# Substitutions in an antibody Fv against a Dyella jejuensis RHS repeat protein

The target is an RHS repeat domain-containing protein from Dyella jejuensis.

Target sequence: LNLTTSYAYDADNNLIRVTDANGNVTQYVYDQANEKIFTIDPTGAVTQHGYDADGHLTTTRGYATVLTASQLSALGNDPTIAAVSADLTPGGSDSYQQSVYDADGQVVYAIDGLGLNVTQYTYNAGGQ

Starting Fv, with heavy (HC) and light (LC) chains each numbered sequentially: VH: QVQLQESGPGLVKPSETLSLTCAVSGYSNSSTALWGWIRQPPGKGLEWIGSIDFRGEAYYNPSLKSRVTISVDTSKNQFSLKLSSVTAADTAVYYCAGWNILQESFENWGQGTLVTVSS VL: QSVLTQPPSVSAAPGQKVTISCSGSSSNIGGKDVSWYQQLPGTAPKRLIYDNSQRPSGIPDRFSGSKSGTSATLGITGLQTGDEADYYCGTLGGNFNAVFGGGTKLEIK

Predicted starting complex, target first:
Amino acid sequence: LNLTTSYAYDADNNLIRVTDANGNVTQYVYDQANEKIFTIDPTGAVTQHGYDADGHLTTTRGYATVLTASQLSALGNDPTIAAVSADLTPGGSDSYQQSVYDADGQVVYAIDGLGLNVTQYTYNAGGQ
Amino acid sequence: QVQLQESGPGLVKPSETLSLTCAVSGYSNSSTALWGWIRQPPGKGLEWIGSIDFRGEAYYNPSLKSRVTISVDTSKNQFSLKLSSVTAADTAVYYCAGWNILQESFENWGQGTLVTVSS
Amino acid sequence: QSVLTQPPSVSAAPGQKVTISCSGSSSNIGGKDVSWYQQLPGTAPKRLIYDNSQRPSGIPDRFSGSKSGTSATLGITGLQTGDEADYYCGTLGGNFNAVFGGGTKLEIK
Repeated sequence: LNLTTSYAYDADNNLIRVTDANGNVTQYVYDQANEKIFTIDPTGAVTQHGYDADGHLTTTRGYATVLTASQLSALGNDPTIAAVSADLTPGGSDSYQQSVYDADGQVVYAIDGLGLNVTQYTYNAGGQ
Repeated sequence: QVQLQESGPGLVKPSETLSLTCAVSGYSNSSTALWGWIRQPPGKGLEWIGSIDFRGEAYYNPSLKSRVTISVDTSKNQFSLKLSSVTAADTAVYYCAGWNILQESFENWGQGTLVTVSS
Repeated sequence: QSVLTQPPSVSAAPGQKVTISCSGSSSNIGGKDVSWYQQLPGTAPKRLIYDNSQRPSGIPDRFSGSKSGTSATLGITGLQTGDEADYYCGTLGGNFNAVFGGGTKLEIK
């Protein structure tokens, strides 16, 4: 009879686990700079994130092969970077997105499909 | 760019503990999230010893696990290797290296340091 | 010996091409991406290829990689005397057990 969403945090106060009212668990794993590098949804789908030196999100990879229930159980409630990395099955159906930034931190290119789809952004003096 | 530098004694007596430190400096991208030790006996191939993350969670080659301890000191940007009960078979060049978790490979390597086990 | 099998040596003349094989299993190459490392004489290894076929910045396009099933291949075209080195494949096995091939010595004759 849990009718609430519950939250868990690591020692650096990063949100590492969300359990919704139906008991569905989403987990997050962070790097040393407290940037979210893995999101593991309730089905075992993993999204992996990369960042530049300024903390801008530059890459996102969605793994098409989800973690098995056995792999999810073995990760526990505070998974390590290496444990998640070891469980991943990279493949050609994985999704990729990349963002390229200018010196002002604005996105100037968005790239998906391993470079097959490129969107270029231009900005006026007001950042439009 | 990230730079890695091994340091420690180049000569260790049999049955003693080999102890090395890797200093990490410079900029690395956020995907370099584990730090590893790899060794290479003279004229032989590369052997992974173990890796550690910034939280201190370590992973070891099963063939060496009973003798190996890897630790990290995040305040100094250093990680270390201790290999106990050494024999002549542990003579090797020891490398530290950074593991890129997005590219699943050792992206950056130190120059290596030879450790000789001899009486 | 090594979990990943490579030929111990290959040789070719300048300007030619070679391939170096890396043979593994479903528990490593079959389920994980492959990387390649070049070790010039007297130096540390340098990453040459990641994600089976991707080149880090600064690696010329005459170096290529591919993977099929449980095997991977490094290709080098336009061979130069400076390519004389040892080449290692690497991948991730179970329980974050990084593994390397035994290495292949490339001789330029």

All structures and outcomes here are predictions from a structural model, plausible but untested by experiment.

## Step 1: LC K32Y

LC K32Y, in CDR-L1, ranks far worse than the starting design, which remains the template. Lysine hydrogen-bonds to the backbone of target S85, A86 and L88, at the end of a helix. The variant cannot be placed reliably, but a rigid tyrosine probably cannot reach those carbonyls as a flexible amine does.

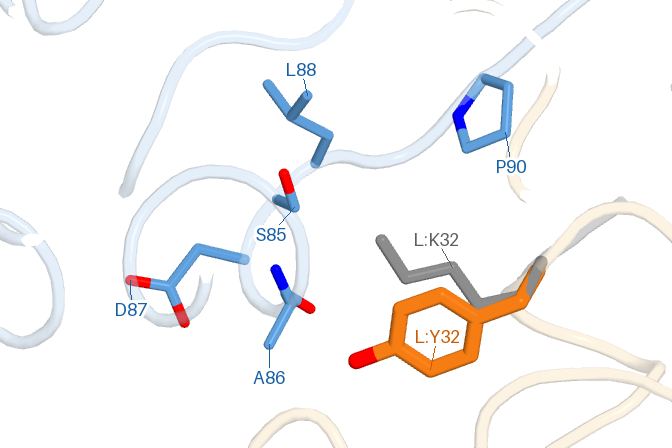
LC K32Y overlaid on the template's pose, with the old side chain gray, the new one orange and target residues, including S85, A86 and L88, blue. Here and below, any dashes link polar atoms that lie close in one sampled model; the text follows the consensus of the predictions, so the two can differ.

## Step 2: HC I101V and HC L102T

Together, HC I101V and L102T in CDR-H3 reduce predicted binding. In the template, isoleucine rests against target F38 and I81, and leucine against target Q48 and T59. Shortening both may sacrifice hydrophobic contact, though the new geometry is uncertain and their effects cannot be separated.

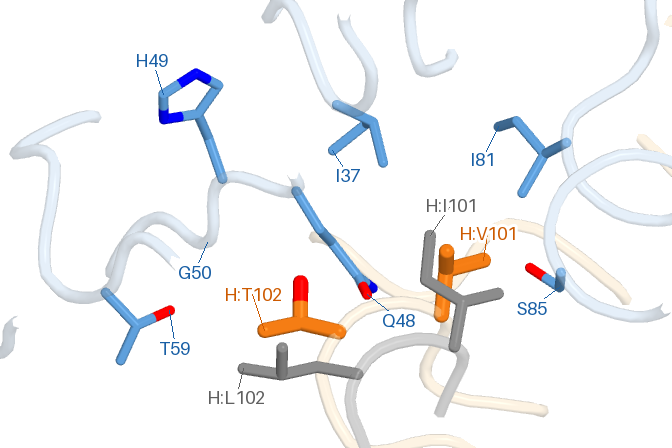
HC I101V and L102T near target Q48, T59 and I81.

## Step 3: LC G31S and LC L92G

The pair LC G31S and L92G is predicted to destabilize the complex greatly. LC G31 in CDR-L1 only grazes target L88 to P90, as LC L92 in CDR-L3 does target S85 and A86. Such faint contacts do not explain the loss, and no dependable pose emerges. Adding and removing glycines may alter loop shape.

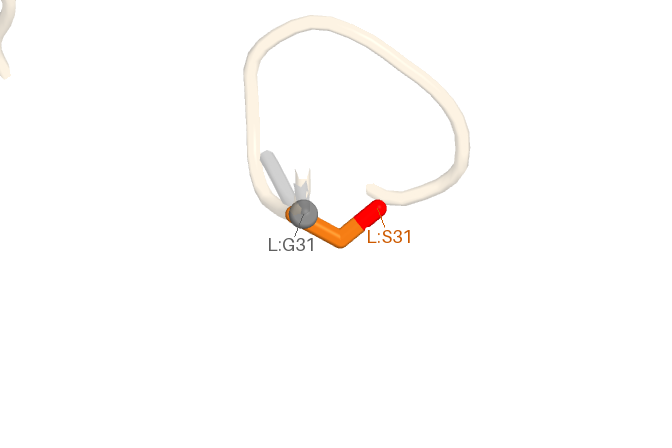
LC G31S overlaid on the template's pose, with no target residue close enough to draw.

## Step 4: HC L102Y

HC L102Y is far inferior by the score. Leucine lies against the target strands at Q48 and T59, while the tyrosine variant has no clear binding geometry. The site may lack room for an aromatic ring.

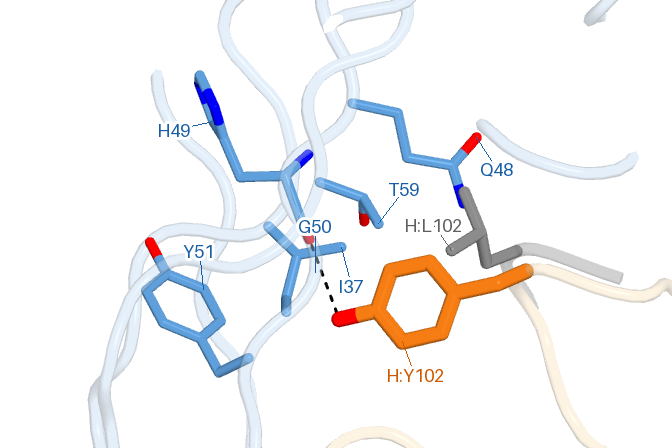
HC L102Y near target Q48, G50 and T59.

## Step 5: HC F54Y and LC D33S

With HC F54Y and LC D33S, predicted binding is greatly improved, and both enter the template. In CDR-H2, tyrosine keeps phenylalanine's contacts with target D31, Q32 and I81. In CDR-L1, serine gives up aspartate's salt bridge to target R61, but LC D51 in CDR-L2 takes over that pairing and hydrogen-bonds to target Y96. LC F96 also gains contact with target S85. The rearranged charge pair may help, although neither substitution is tested alone.

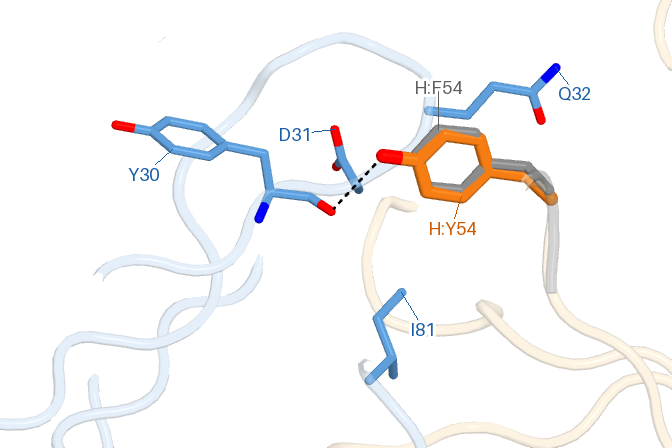
HC F54Y near target Y30, D31, Q32 and I81.

## Step 6: HC D53N and HC E57A

Combining HC D53N and E57A ranks far worse. In the template's CDR-H2, D53 skims target T80 and I81, and E57 leans on target T80. The variant's placement is unresolved, and these modest contacts say little. Removing two negative charges may disturb the loop.

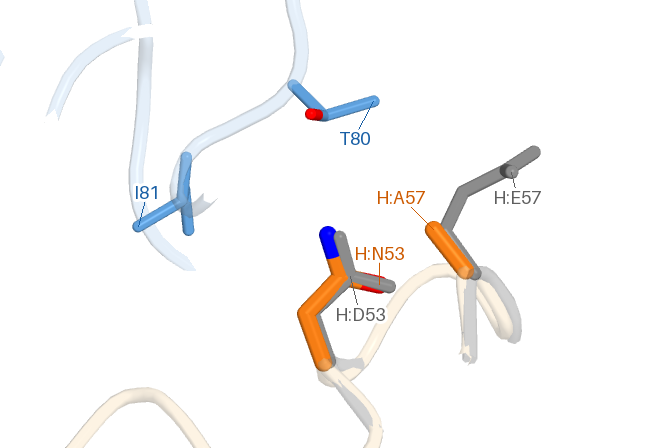
HC D53N and E57A overlaid on the template's pose, beside target T80 and I81.

## Step 7: HC R55S

HC R55S sharply reduces predicted binding. Arginine in CDR-H2 forms a salt bridge with target D78, whereas serine only brushes target T80. Hydrogen bonds from HC S30 to target Y51 and from HC Y59 to target T80 also disappear. New contacts between HC D53 and target A82 do not compensate, suggesting that the charge pair anchors the loop.

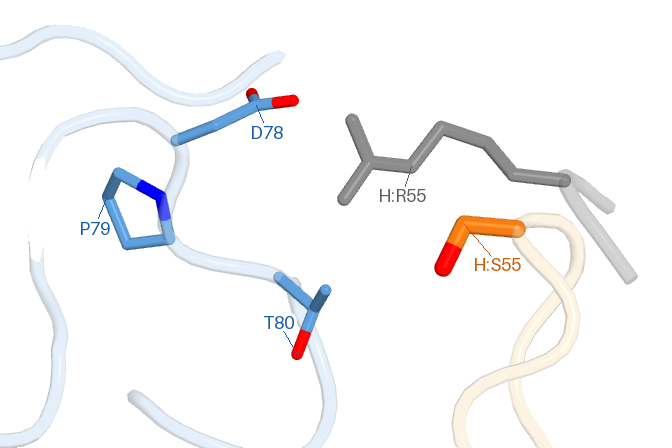
HC R55S near target D78, P79 and T80.

## Step 8: HC I101L and LC D51Q

After HC I101L and LC D51Q, predicted binding is essentially unchanged, so the template stays. Leucine still meets target I81 but loses target F38 and the backbone hydrogen bond to target Q48. Glutamine keeps the bond to target Y96 without the salt bridge to target R61. Gains elsewhere, including HC D53 bonding to the backbone of target A82, may offset the losses.

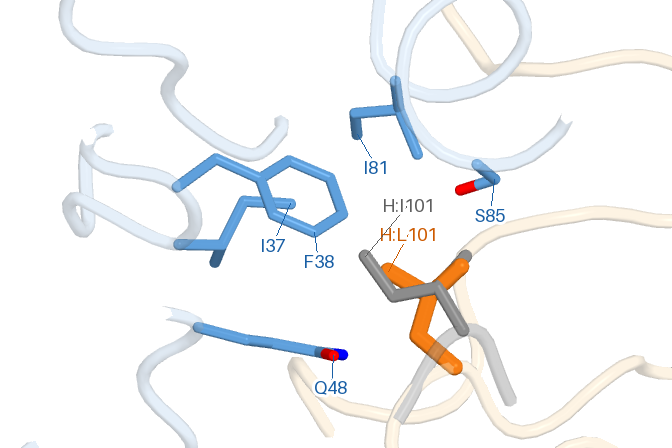
HC I101L near target F38, Q48 and I81.

## Step 9: HC E104M

HC E104M, in CDR-H3, is predicted to stabilize the complex and joins the template. Glutamate hardly engages the target, while methionine settles against target Y63, L88 and P90. A flexible, uncharged side chain likely suits this hydrophobic patch, outweighing a lost hydrogen bond from LC K32 to target S85.

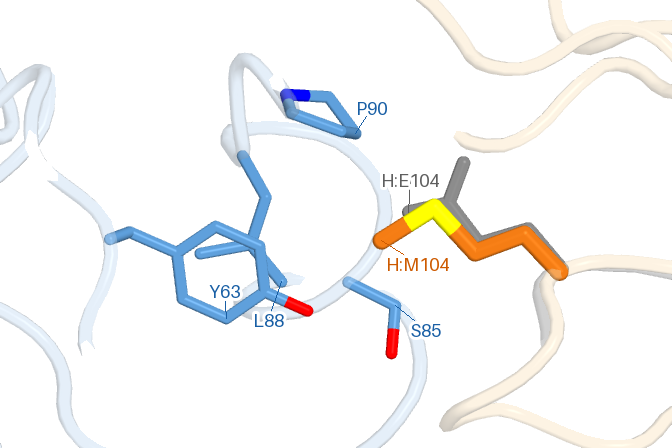
HC E104M near target Y63, L88 and P90.

## Step 10: HC L34F and HC Y59T

The variant with HC L34F and Y59T is far inferior by the score. Both original residues, in CDR-H1 and CDR-H2 respectively, contact target A82, and the tyrosine hydrogen-bonds to target T80. Without a trustworthy pose, crowding by phenylalanine and the short reach of threonine both remain possible causes.

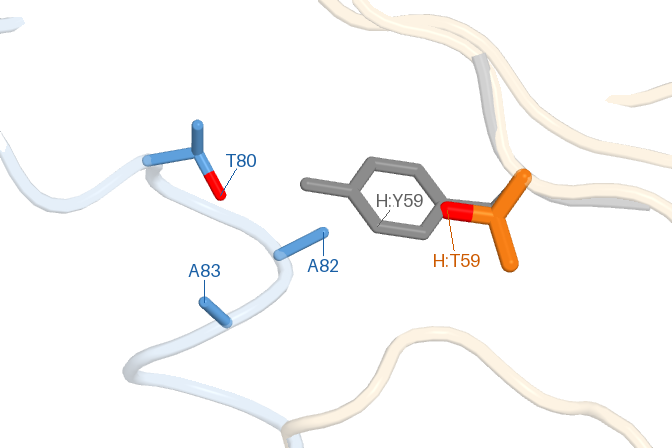
HC Y59T overlaid on the template's pose, beside target T80, A82 and A83.

## Step 11: HC Y54R

HC Y54R is predicted to destabilize the complex severely. Tyrosine lies against target D31, Q32 and I81, and the arginine variant finds no reliable fit despite the nearby acid. Since phenylalanine makes the same contacts as tyrosine, an aromatic ring seems to matter more than charge.

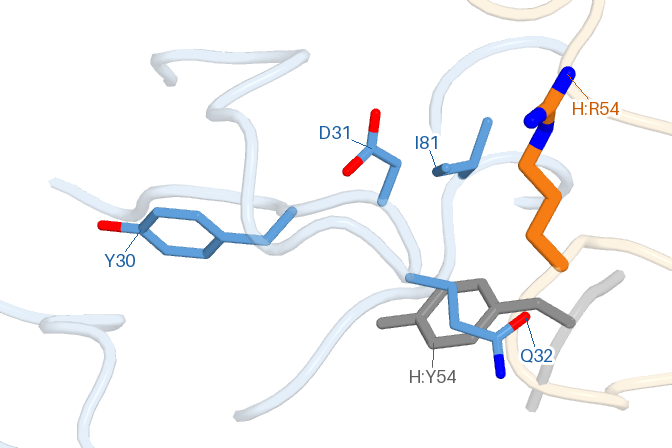
HC Y54R near target D31, Q32 and I81.

## Step 12: HC L102T and LC G31I

HC L102T with LC G31I ranks worse. Isoleucine gains contact with target T89, but threonine largely gives up leucine's hold on target Q48, T59 and R61. HC Y54 and M104 also lose touch with target I81 and L88, respectively. Both variants containing HC L102T fall behind, which hints that threonine is too small or polar, though it is never isolated.

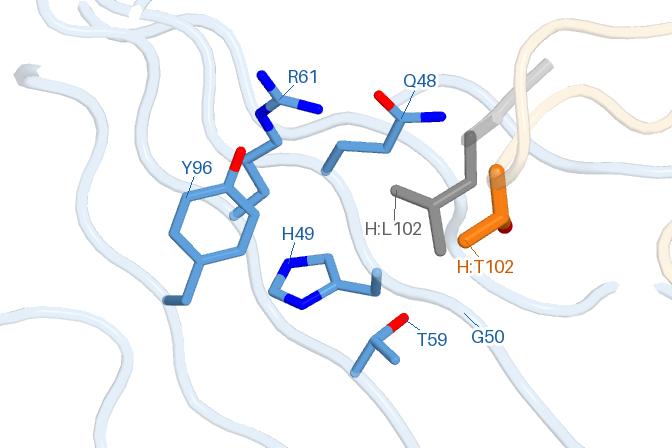
HC L102T near target Q48, T59 and R61.

## Step 13: LC D51Y

Predicted binding is much reduced by LC D51Y. Tyrosine lies against target R61 and P90 and hydrogen-bonds to target Y63, but forfeits the salt bridge to R61. HC L102 also loses target R61, and HC S30 loses target Y51. Because neutral glutamine is tolerated in step 8, alongside another substitution, bulk is a likelier problem than charge loss alone.

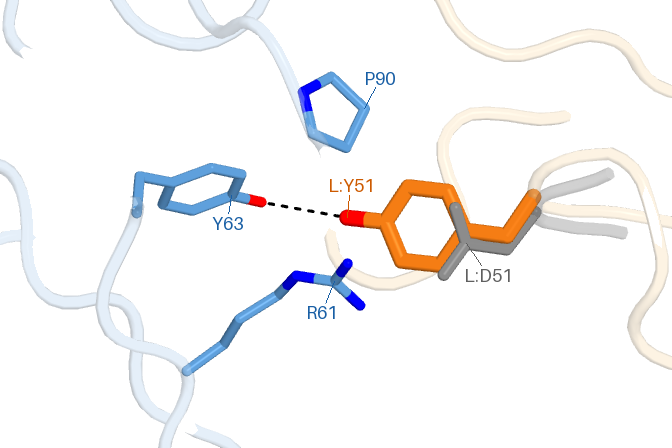
LC D51Y near target R61, Y63 and P90.

## Step 14: HC Y54G and HC R55Y

HC Y54G plus R55Y ranks far worse. The pair removes both the ring that meets target D31, Q32 and I81 and the charge that pairs with target D78. The new arrangement is uncertain, but steps 7 and 11 suggest that either loss could be costly.

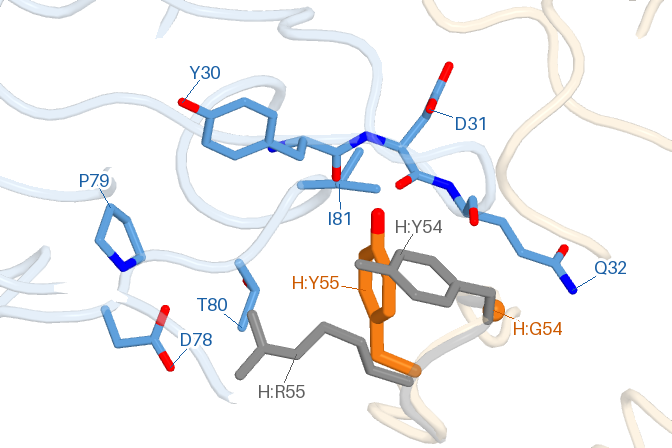
HC Y54G and R55Y overlaid on the template's pose, near target D31, Q32, D78 and I81.

## Step 15: HC Y59L and LC N95S

HC Y59L with LC N95S is superior by the score, and both are kept. Leucine loses the hydrogen bond to target T80 but spans target A82 and A86, a nonpolar helix face that plausibly suits it. HC D53 gains hydrogen bonds to the backbone of target I81 and A82, while LC F96 loses target A82 and S85. In CDR-L3, asparagine only skims target A86, and serine makes no lasting contact. Neither substitution can be credited alone.

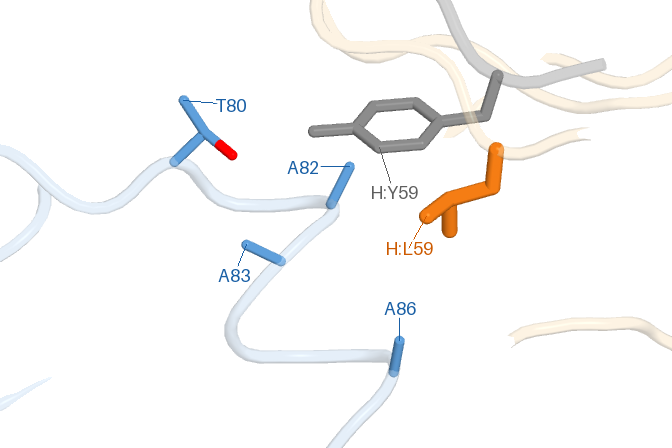
HC Y59L near target T80, A82 and A86.

## Final design

The best design comes from step 15 and ranks far better than the start, with a confidently modelled interface. It carries HC F54Y, Y59L and E104M, and LC D33S and N95S.

Final sequence: VH: QVQLQESGPGLVKPSETLSLTCAVSGYSNSSTALWGWIRQPPGKGLEWIGSIDYRGEALYNPSLKSRVTISVDTSKNQFSLKLSSVTAADTAVYYCAGWNILQMSFENWGQGTLVTVSS VL: QSVLTQPPSVSAAPGQKVTISCSGSSSNIGGKSVSWYQQLPGTAPKRLIYDNSQRPSGIPDRFSGSKSGTSATLGITGLQTGDEADYYCGTLGGSFNAVFGGGTKLEIK

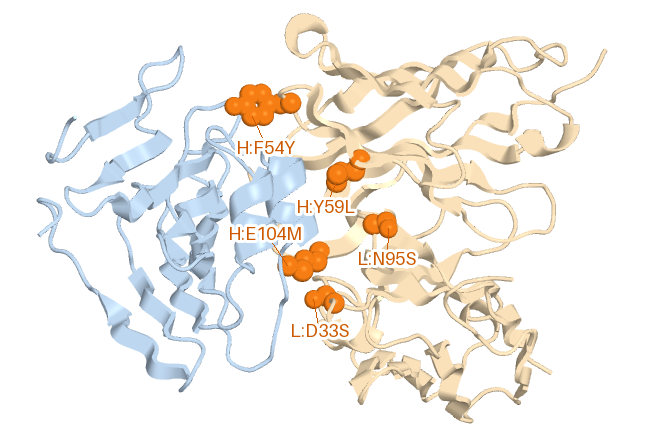
The final complex, with the target pale blue, the binder pale orange and side chains that differ from the start as orange spheres.

## What the target wants from a binder

In CDR-H2, the predictions favor an aromatic ring at HC 54 against target D31, Q32 and I81, and arginine at HC 55 opposite target D78. The best design also lines the target helix with HC D53, which bonds to its backbone, and HC L34 and L59, which meet its alanines.

In CDR-H3, they favor medium-sized nonpolar side chains: isoleucine or perhaps leucine at HC 101 by target I81, leucine at HC 102 by target Q48 and T59, and methionine at HC 104 by target Y63, L88 and P90. On the light chain, they favor lysine at LC 32 for the target backbone and a compact polar residue, such as aspartate, at LC 51 by target R61 and Y96.

The predictions disfavor tyrosine at LC 32, LC 51 or HC 102, and loss of the HC 54 ring or HC 55 charge. Paired substitutions also caution against shortening HC 101 and 102 together, or neutralizing both HC D53 and E57.